The target is an archease domain-containing protein from unclassified Gemmatimonadota, possibly just one domain of it.

Target sequence: MTLRWLPHTADIRVELTGSSLADLLGQASGAVRELLVGQSVVRPQAVRLLSVSGLDDTELVFAFLRALLDLYYRDQFVPGDAEVSELTYSGEGVRASATIRGELFDAARHEAQPEVKAVTRHGLRVARTDAGWLADVVFDV

Starting minibinder sequence: QSFADQLVAILAKFVPDPKEAAEKVVELAENAENLSDDDKALLVSAFQVLSEYYENLGSEDADADVFKEKLDTLNEILEKLQQ

Computed backbone of the complex, before any changes:
């Protein structure tokens, strides 16, 4: 019998912080950029509008992170600076609107990192802290 | 406040009031001087955001004609910036 090397899933754990939930979401875009293109410079040549919702803060953060990955993998847009313009709570949950500055992927300037397959829902934790907000995030790579 | 920051701040209010956002983008662009290449690209990107919204408006939307007028004005400004 020949031994077969089986691939295994690697996980990347990221801690996000912010003075508010909106600030934490803004910091998330920088973290995702680093996961996607490392230390590559991302110029603010284009803007994308995101609107996401969730049943609670954790689901909101999950939806936002997925939307950032979708910008890159579906649209070839490298997310840079994000600014949350609206964050509102209701009986149906929470919604956030954000602007994302960035640019289309350019192989001459951007070094693509290994594929980020997903944000894992069961590994995601969002909490208030003395300093503001914290999210522990697990990406499946 | 930089041109890019002003433009993004206007677009941040796009969802609640797309018509006012379009008006303010046009006003910002009309008063702009010495835009960098990145600023020009960002303004083109803003035009694409507004255009996509307009294309998704129904023909019966009350604001469609006003929005189209702002898009046409912005397009003329962009053409002049590229000359």

All structures and binding outcomes here are computed predictions, not measurements.

## Step 1: A4S/L11A

In the binder's first helix, Ala4 grazes target Arg101 and Leu11 rests against target Val47. What does A4S/L11A do?

The pair is predicted to destabilize the complex greatly, leaving no reliable binding mode. Shortening Leu11 probably removes useful hydrophobic contact, though Ser4 may also contribute. The starting design remains the baseline.

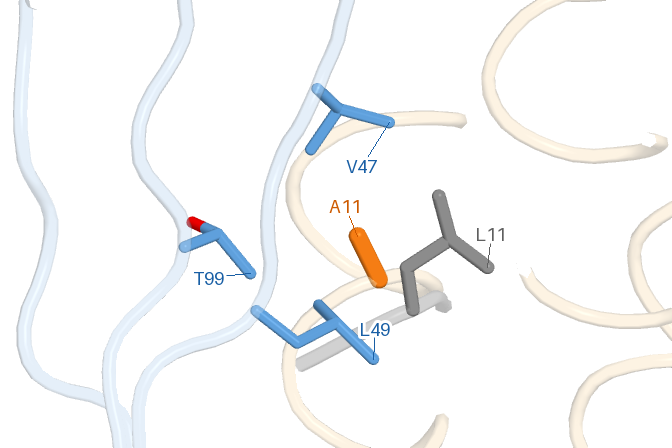
L11A overlaid on the baseline pose near target Val47, Leu49 and Thr99, with the old side chain gray, the new one orange and target residues blue. Only one of the repeated predictions is pictured each time, with dashes for its possible hydrogen bonds; the text goes by what most predictions agree on, which may be fewer bonds.

## Step 2: S45I

Binder Ser45, in helix 3, lies against target Ala46 and hydrogen-bonds to the backbone of target Val47. How does S45I fare?

Predicted binding is much weaker, and the binder cannot be placed with confidence. Isoleucine has no hydroxyl to offer the target strand, and its branched bulk probably fits poorly so near the backbone. Ser45 stays.

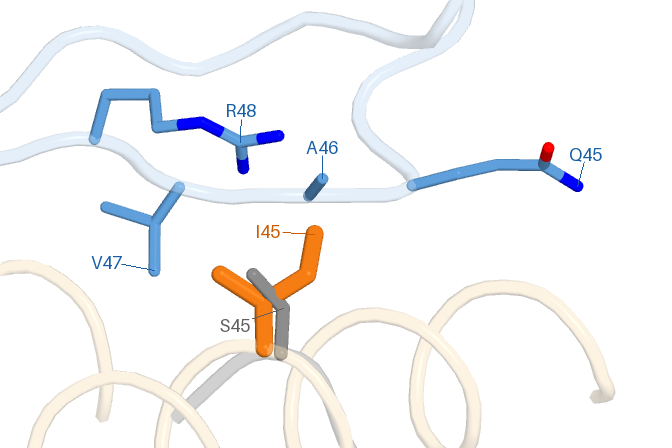
S45I overlaid on the baseline pose beside target Gln45, Ala46, Val47 and Arg48.

## Step 3: D5E/L42F

Binder Asp5, in helix 1, forms a salt bridge with target Arg101. Binder Leu42, in helix 3, contacts target Ala46 and Val47 and shares a backbone hydrogen bond with target Gln45. What follows from D5E/L42F?

The predicted effect is strongly negative, with no dependable pose. Glutamate keeps the charge but reaches farther, while phenylalanine is broader and stiffer than leucine. Either could upset the fit, and neither is kept.

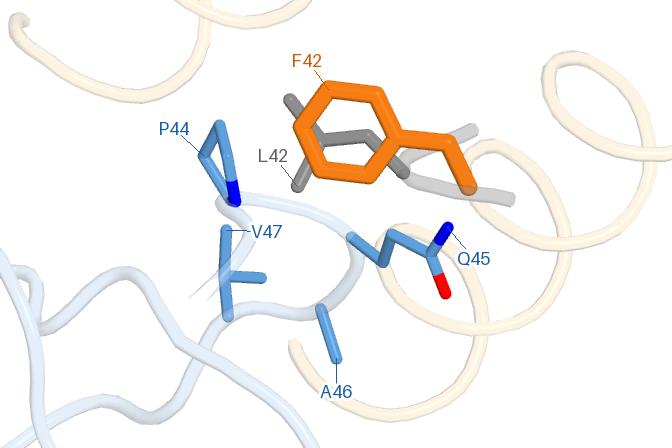
L42F with target Pro44, Gln45, Ala46 and Val47.

## Step 4: V15I/F47Y/Y53Q

Binder Val15 sits in the loop after helix 1, and binder Phe47 and Tyr53 are in helix 3. None touches the target consistently. What comes of V15I/F47Y/Y53Q?

The variant is a better predicted binder and becomes the baseline. Ile15 now meets target Leu49, which Gln53 also brushes, while Tyr47 makes no lasting contact. Binder Val8 and Ala12 gain contact with target Glu83, and binder Leu11 with target Thr99. Binder Phe14 leaves target Leu49, and Leu42 loses its backbone hydrogen bond. Helix 1 may be settling more favorably on the target's strands, but no single substitution can be credited.

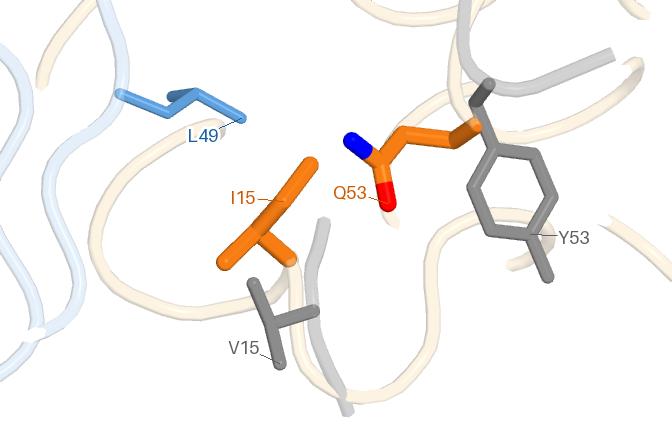
V15I and Y53Q with target Leu49.

## Step 5: E20K/L42F/Y47I

Binder Glu20, in helix 2, and Tyr47 have no persistent target contacts, while Leu42 now sits against target Ala46, Val47 and Arg101. How does E20K/L42F/Y47I compare?

It is a far poorer predicted binder, with an uncertain position on the target, and is dropped. L42F has now appeared in two such variants, suggesting that a ring fits badly here. The other substitutions could, however, disturb the binder's own fold.

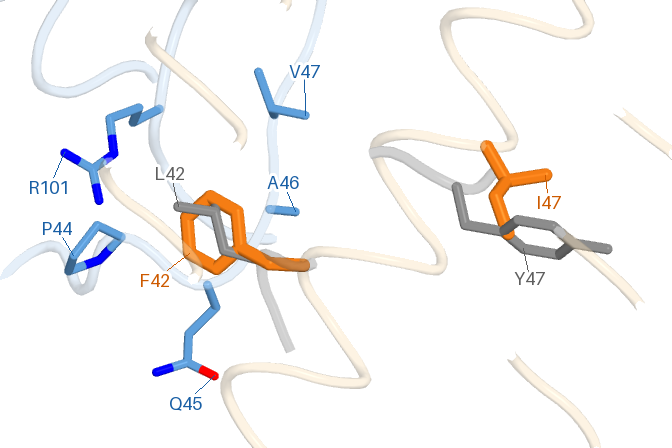
L42F and Y47I with target Pro44, Gln45, Ala46, Val47 and Arg101.

## Step 6: A4W

Binder Ala4 makes only glancing contact with target Arg101. What happens with A4W?

Tryptophan is predicted to destabilize the complex severely, and no convincing arrangement emerges. An indole can stack on arginine, but here it may crowd the spot where binder Asp5, Val8 and Leu42 already meet Arg101. Ala4 is retained.

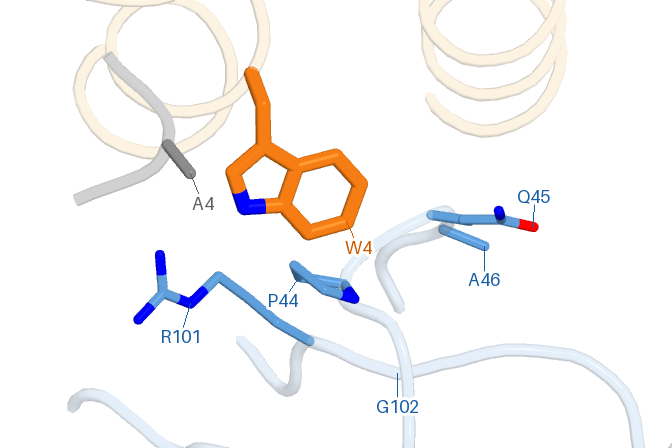
A4W with target Pro44, Gln45, Ala46, Arg101 and Gly102.

## Step 7: V8K/D38L

Binder Val8, in helix 1, nestles against target Glu83, Thr99 and Arg101. Binder Asp38, in helix 3, forms a salt bridge with target Arg43 and a hydrogen bond with target Gln45. What is the effect of V8K/D38L?

Predicted binding is far weaker, with no trustworthy pose. Lysine puts a long, charged chain where a compact nonpolar one fits, and leucine cannot make Asp38's polar interactions. Either may be responsible, and the baseline stands.

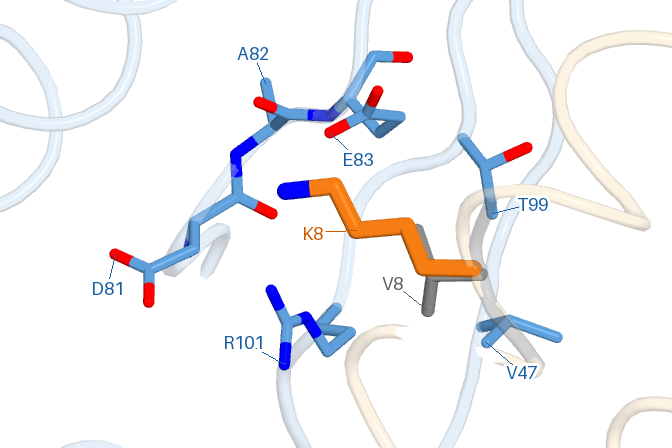
V8K overlaid on the baseline pose near target Val47, Asp81, Ala82, Glu83, Thr99 and Arg101.

## Step 8: I15A/L78I

Binder Ile15 leans on target Leu49, while binder Leu78, in helix 4, has no regular contact with the target. What does I15A/L78I bring?

The predicted effect is positive, and both substitutions enter the baseline. Ala15 only skims target Ser97, Ile78 still makes no stable contact, and binder Leu42 now also lies against target Gln45. These contacts do not readily explain the gain, but they suggest that position 15 need not reach target Leu49.

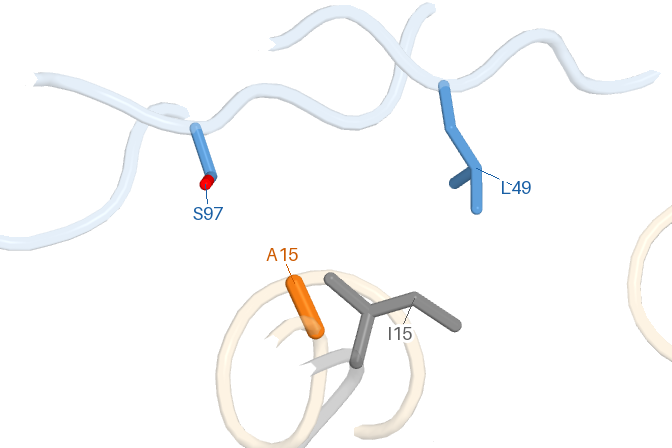
I15A with target Leu49 and Ser97.

## Step 9: D5V/D38S

Binder Asp5 pairs with target Arg101, and binder Asp38 with target Arg43 and Gln45. How does the design respond to D5V/D38S?

It becomes a much poorer predicted binder whose placement is unresolved. Valine cannot form a salt bridge, and serine is neutral and shorter than aspartate. Losing attraction to both arginines is a plausible cause, although the two losses cannot be weighed separately. Both aspartates stay.

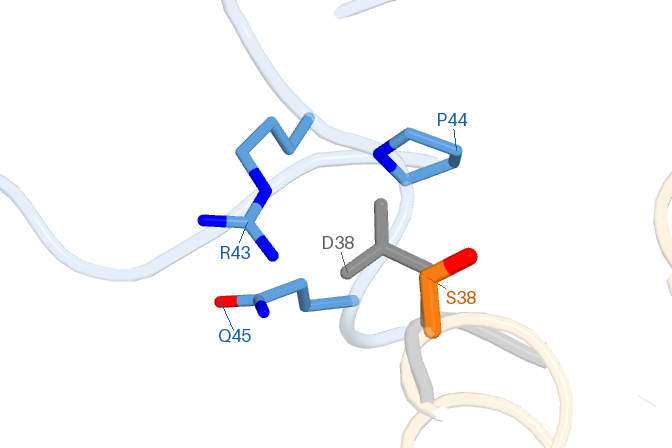
D38S overlaid on the baseline pose near target Arg43, Pro44 and Gln45.

## Step 10: V49E

Binder Val49, in helix 3, touches target Val47 and Leu49. What does V49E do against these hydrophobic residues?

It is predicted to stabilize the complex and is carried forward. Glu49 keeps both contacts, adds target Arg48 and hydrogen-bonds to the backbone of target Leu49. Its methylenes probably preserve the packing while its carboxylate reaches an exposed backbone amide on the strand.

Elsewhere, binder Val8 gains a backbone hydrogen bond with target Thr99, and binder Leu11 shifts from target Val47 to Leu49. Binder Asp38 loses its salt bridge to target Arg43, and binder Ala41 parts from target Gln45.

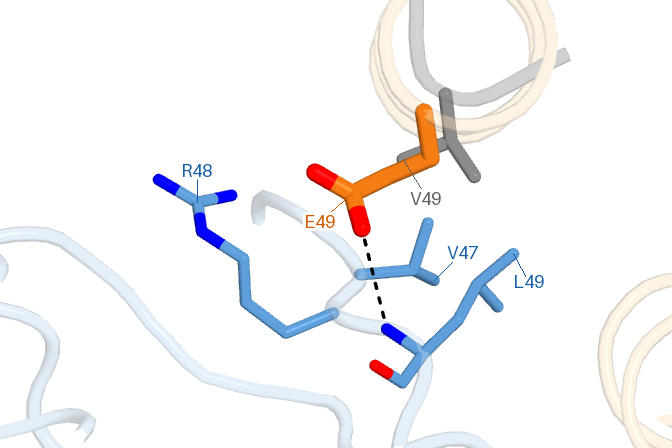
V49E with target Val47, Arg48 and Leu49.

## Step 11: A12E

Binder Ala12, in helix 1, sits against target Glu83 and Ala98 and has a backbone hydrogen bond with target Thr99. What is the result of A12E?

The predicted effect is sharply negative, and no well-defined complex is found. The helix approaches the target closely here, so a larger side chain probably lacks room. Repulsion from Glu83 may add to the cost. Ala12 remains.

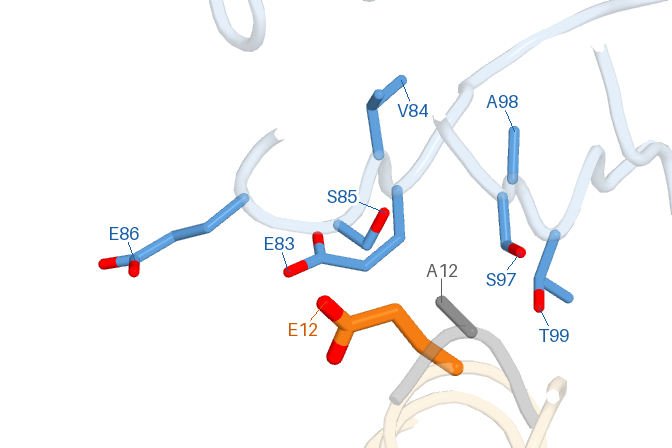
A12E with target Glu83, Val84, Ser85, Glu86, Ser97, Ala98 and Thr99.

## Step 12: V8D/A15H

Binder Val8 contacts target Glu83, Thr99 and Arg101, with a backbone hydrogen bond to Thr99. Binder Ala15 lightly touches target Ser97. How does V8D/A15H perform?

Predicted binding is much weaker, and the docking becomes uncertain. Aspartate might pair with Arg101, but it would also bring negative charge beside Glu83 and give up nonpolar contact. Histidine's contribution is unknown, and both substitutions are discarded.

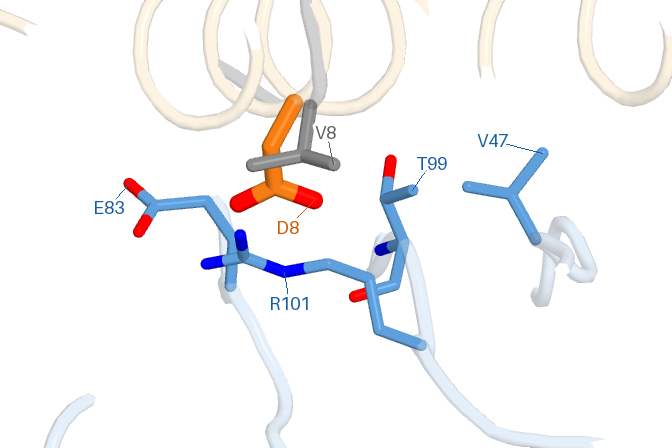
V8D overlaid on the baseline pose near target Val47, Glu83, Thr99 and Arg101.

## Step 13: L42M/S45F

Binder Leu42 lies against target Gln45, Ala46 and Arg101. One turn along, binder Ser45 touches target Ala46 and bonds to the backbone of target Val47. What does L42M/S45F change?

The pair is predicted to destabilize the complex markedly, with no credible pose, and is set aside. Like isoleucine in step 2, phenylalanine at 45 adds bulk and removes the hydroxyl. That could suffice, so little can be concluded about methionine at 42.

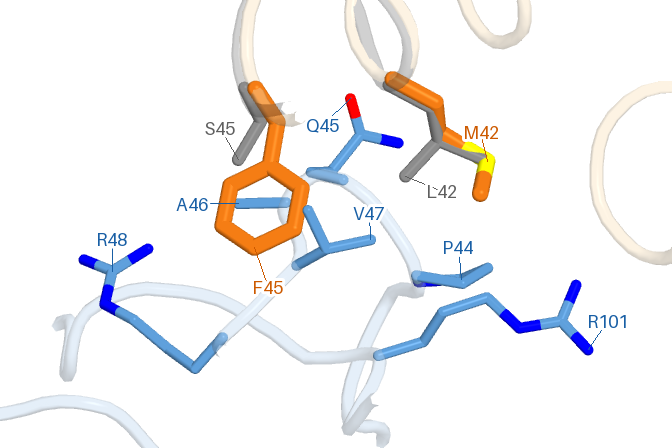
S45F and L42M overlaid on the baseline pose near target Pro44, Gln45, Ala46, Val47, Arg48 and Arg101.

## Step 14: V8K

Binder Val8 still rests on target Glu83, Thr99 and Arg101. What does V8K do on its own?

The variant is a far poorer predicted binder and lacks a reliable pose. Lysine alone is therefore enough on this baseline, despite the nearby acidic Glu83. Together with the aspartate variant, this suggests that the site prefers a compact nonpolar group to either charge. Val8 is kept.

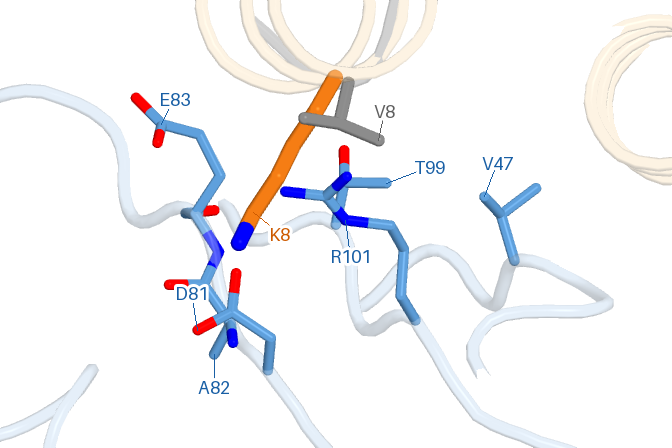
V8K overlaid on the baseline pose beside target Val47, Asp81, Ala82, Glu83, Thr99 and Arg101.

## Step 15: L42V/E49D

Binder Leu42 contacts target Gln45, Ala46 and Arg101. Binder Glu49 runs along target Val47, Arg48 and Leu49, bonding to the backbone of the last. How does L42V/E49D fare?

The predicted effect is heavily negative, and the binder has no clear placement. Each side chain keeps its character but loses a carbon. Valine may underfill its site, or aspartate may fall short of the target backbone. The baseline is unchanged.

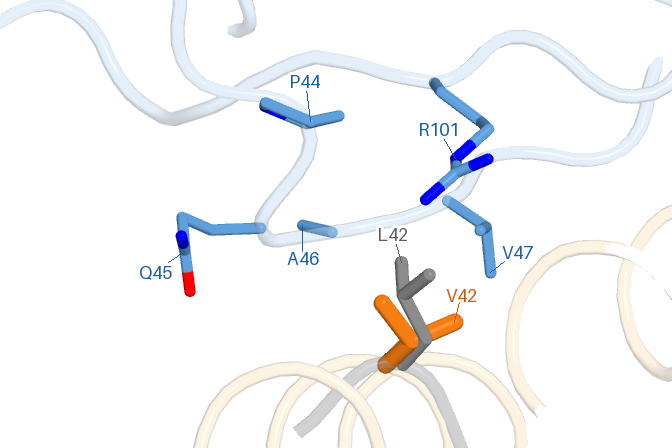
L42V with target Pro44, Gln45, Ala46, Val47 and Arg101.

## Step 16: D5Y

Binder Asp5 retains its salt bridge to target Arg101. What follows from D5Y?

Predicted binding is far weaker, with no dependable model of the complex. Tyrosine can lie against arginine but cannot replace the charge pairing. Since the variant containing Glu5 also fared badly, aspartate's short reach may matter along with its charge. Asp5 stays.

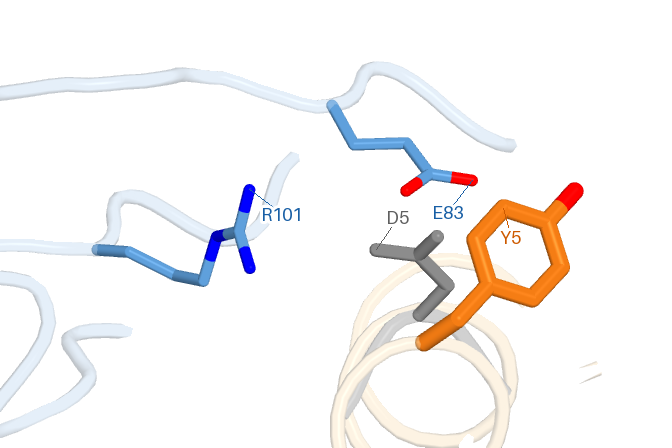
D5Y with target Glu83 and Arg101.

## Step 17: L11M/A12Y/E49P

Binder Leu11 touches target Leu49 and Thr99, and binder Ala12 meets target Glu83, Ala98 and Thr99. Binder Glu49 lines target Val47, Arg48 and Leu49, with its hydrogen bond to the strand. What does L11M/A12Y/E49P do?

The combination is predicted to destabilize the complex greatly, leaving the pose undetermined, and is not adopted. Tyrosine probably crowds the close approach at 12, while proline removes the carboxylate and may kink helix 3. Methionine's effect cannot be separated from these.

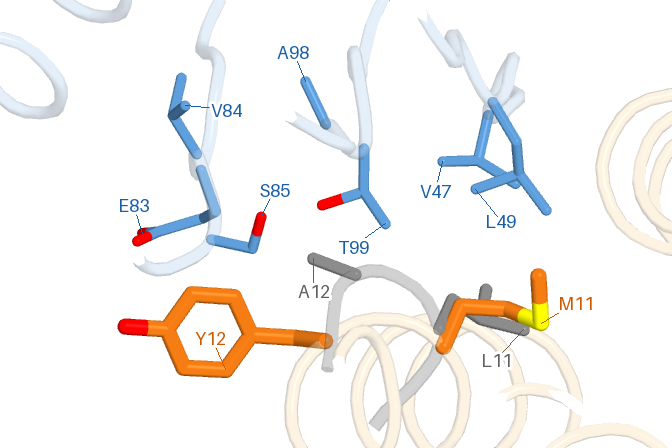
A12Y and L11M with target Val47, Leu49, Glu83, Val84, Ser85, Ala98 and Thr99.

## What the predictions favor

The best design comes from step 10 and carries V15A/F47Y/V49E/Y53Q/L78I relative to the start. Its predicted binding is much stronger, and its interface is modelled with confidence.

Final sequence: QSFADQLVAILAKFAPDPKEAAEKVVELAENAENLSDDDKALLVSAYQELSEQYENLGSEDADADVFKEKLDTLNEIIEKLQQ

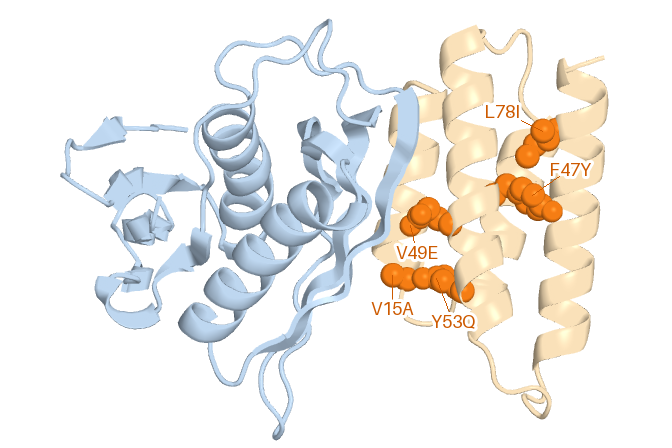
The final complex, with the target pale blue, the binder pale orange and side chains that differ from the start as orange spheres.

The predictions favor two binder helices lying closely against the target's strands. On helix 1, they favor a short acid at 5 for target Arg101 and a compact nonpolar residue at 8 against target Glu83, Thr99 and Arg101. Leucine at 11 covers target Leu49 and Thr99, and a very small residue at 12 seems to allow close approach to target Glu83, Ala98 and Thr99.

On helix 3, they favor aspartate at 38 for target Gln45 and leucine at 42 against target Gln45, Ala46 and Arg101, although positions 11, 38 and 42 were only varied alongside others. The backbone of the target's Val47–Leu49 strand appears to want hydrogen-bond partners: a small hydroxyl at binder 45 and a carboxylate with glutamate's reach at binder 49.

The predictions argue against bulk at binder positions 4, 12 and 45, charge at 8, and loss of the acid at 5. None of the aromatic rings introduced at these interface positions is favored.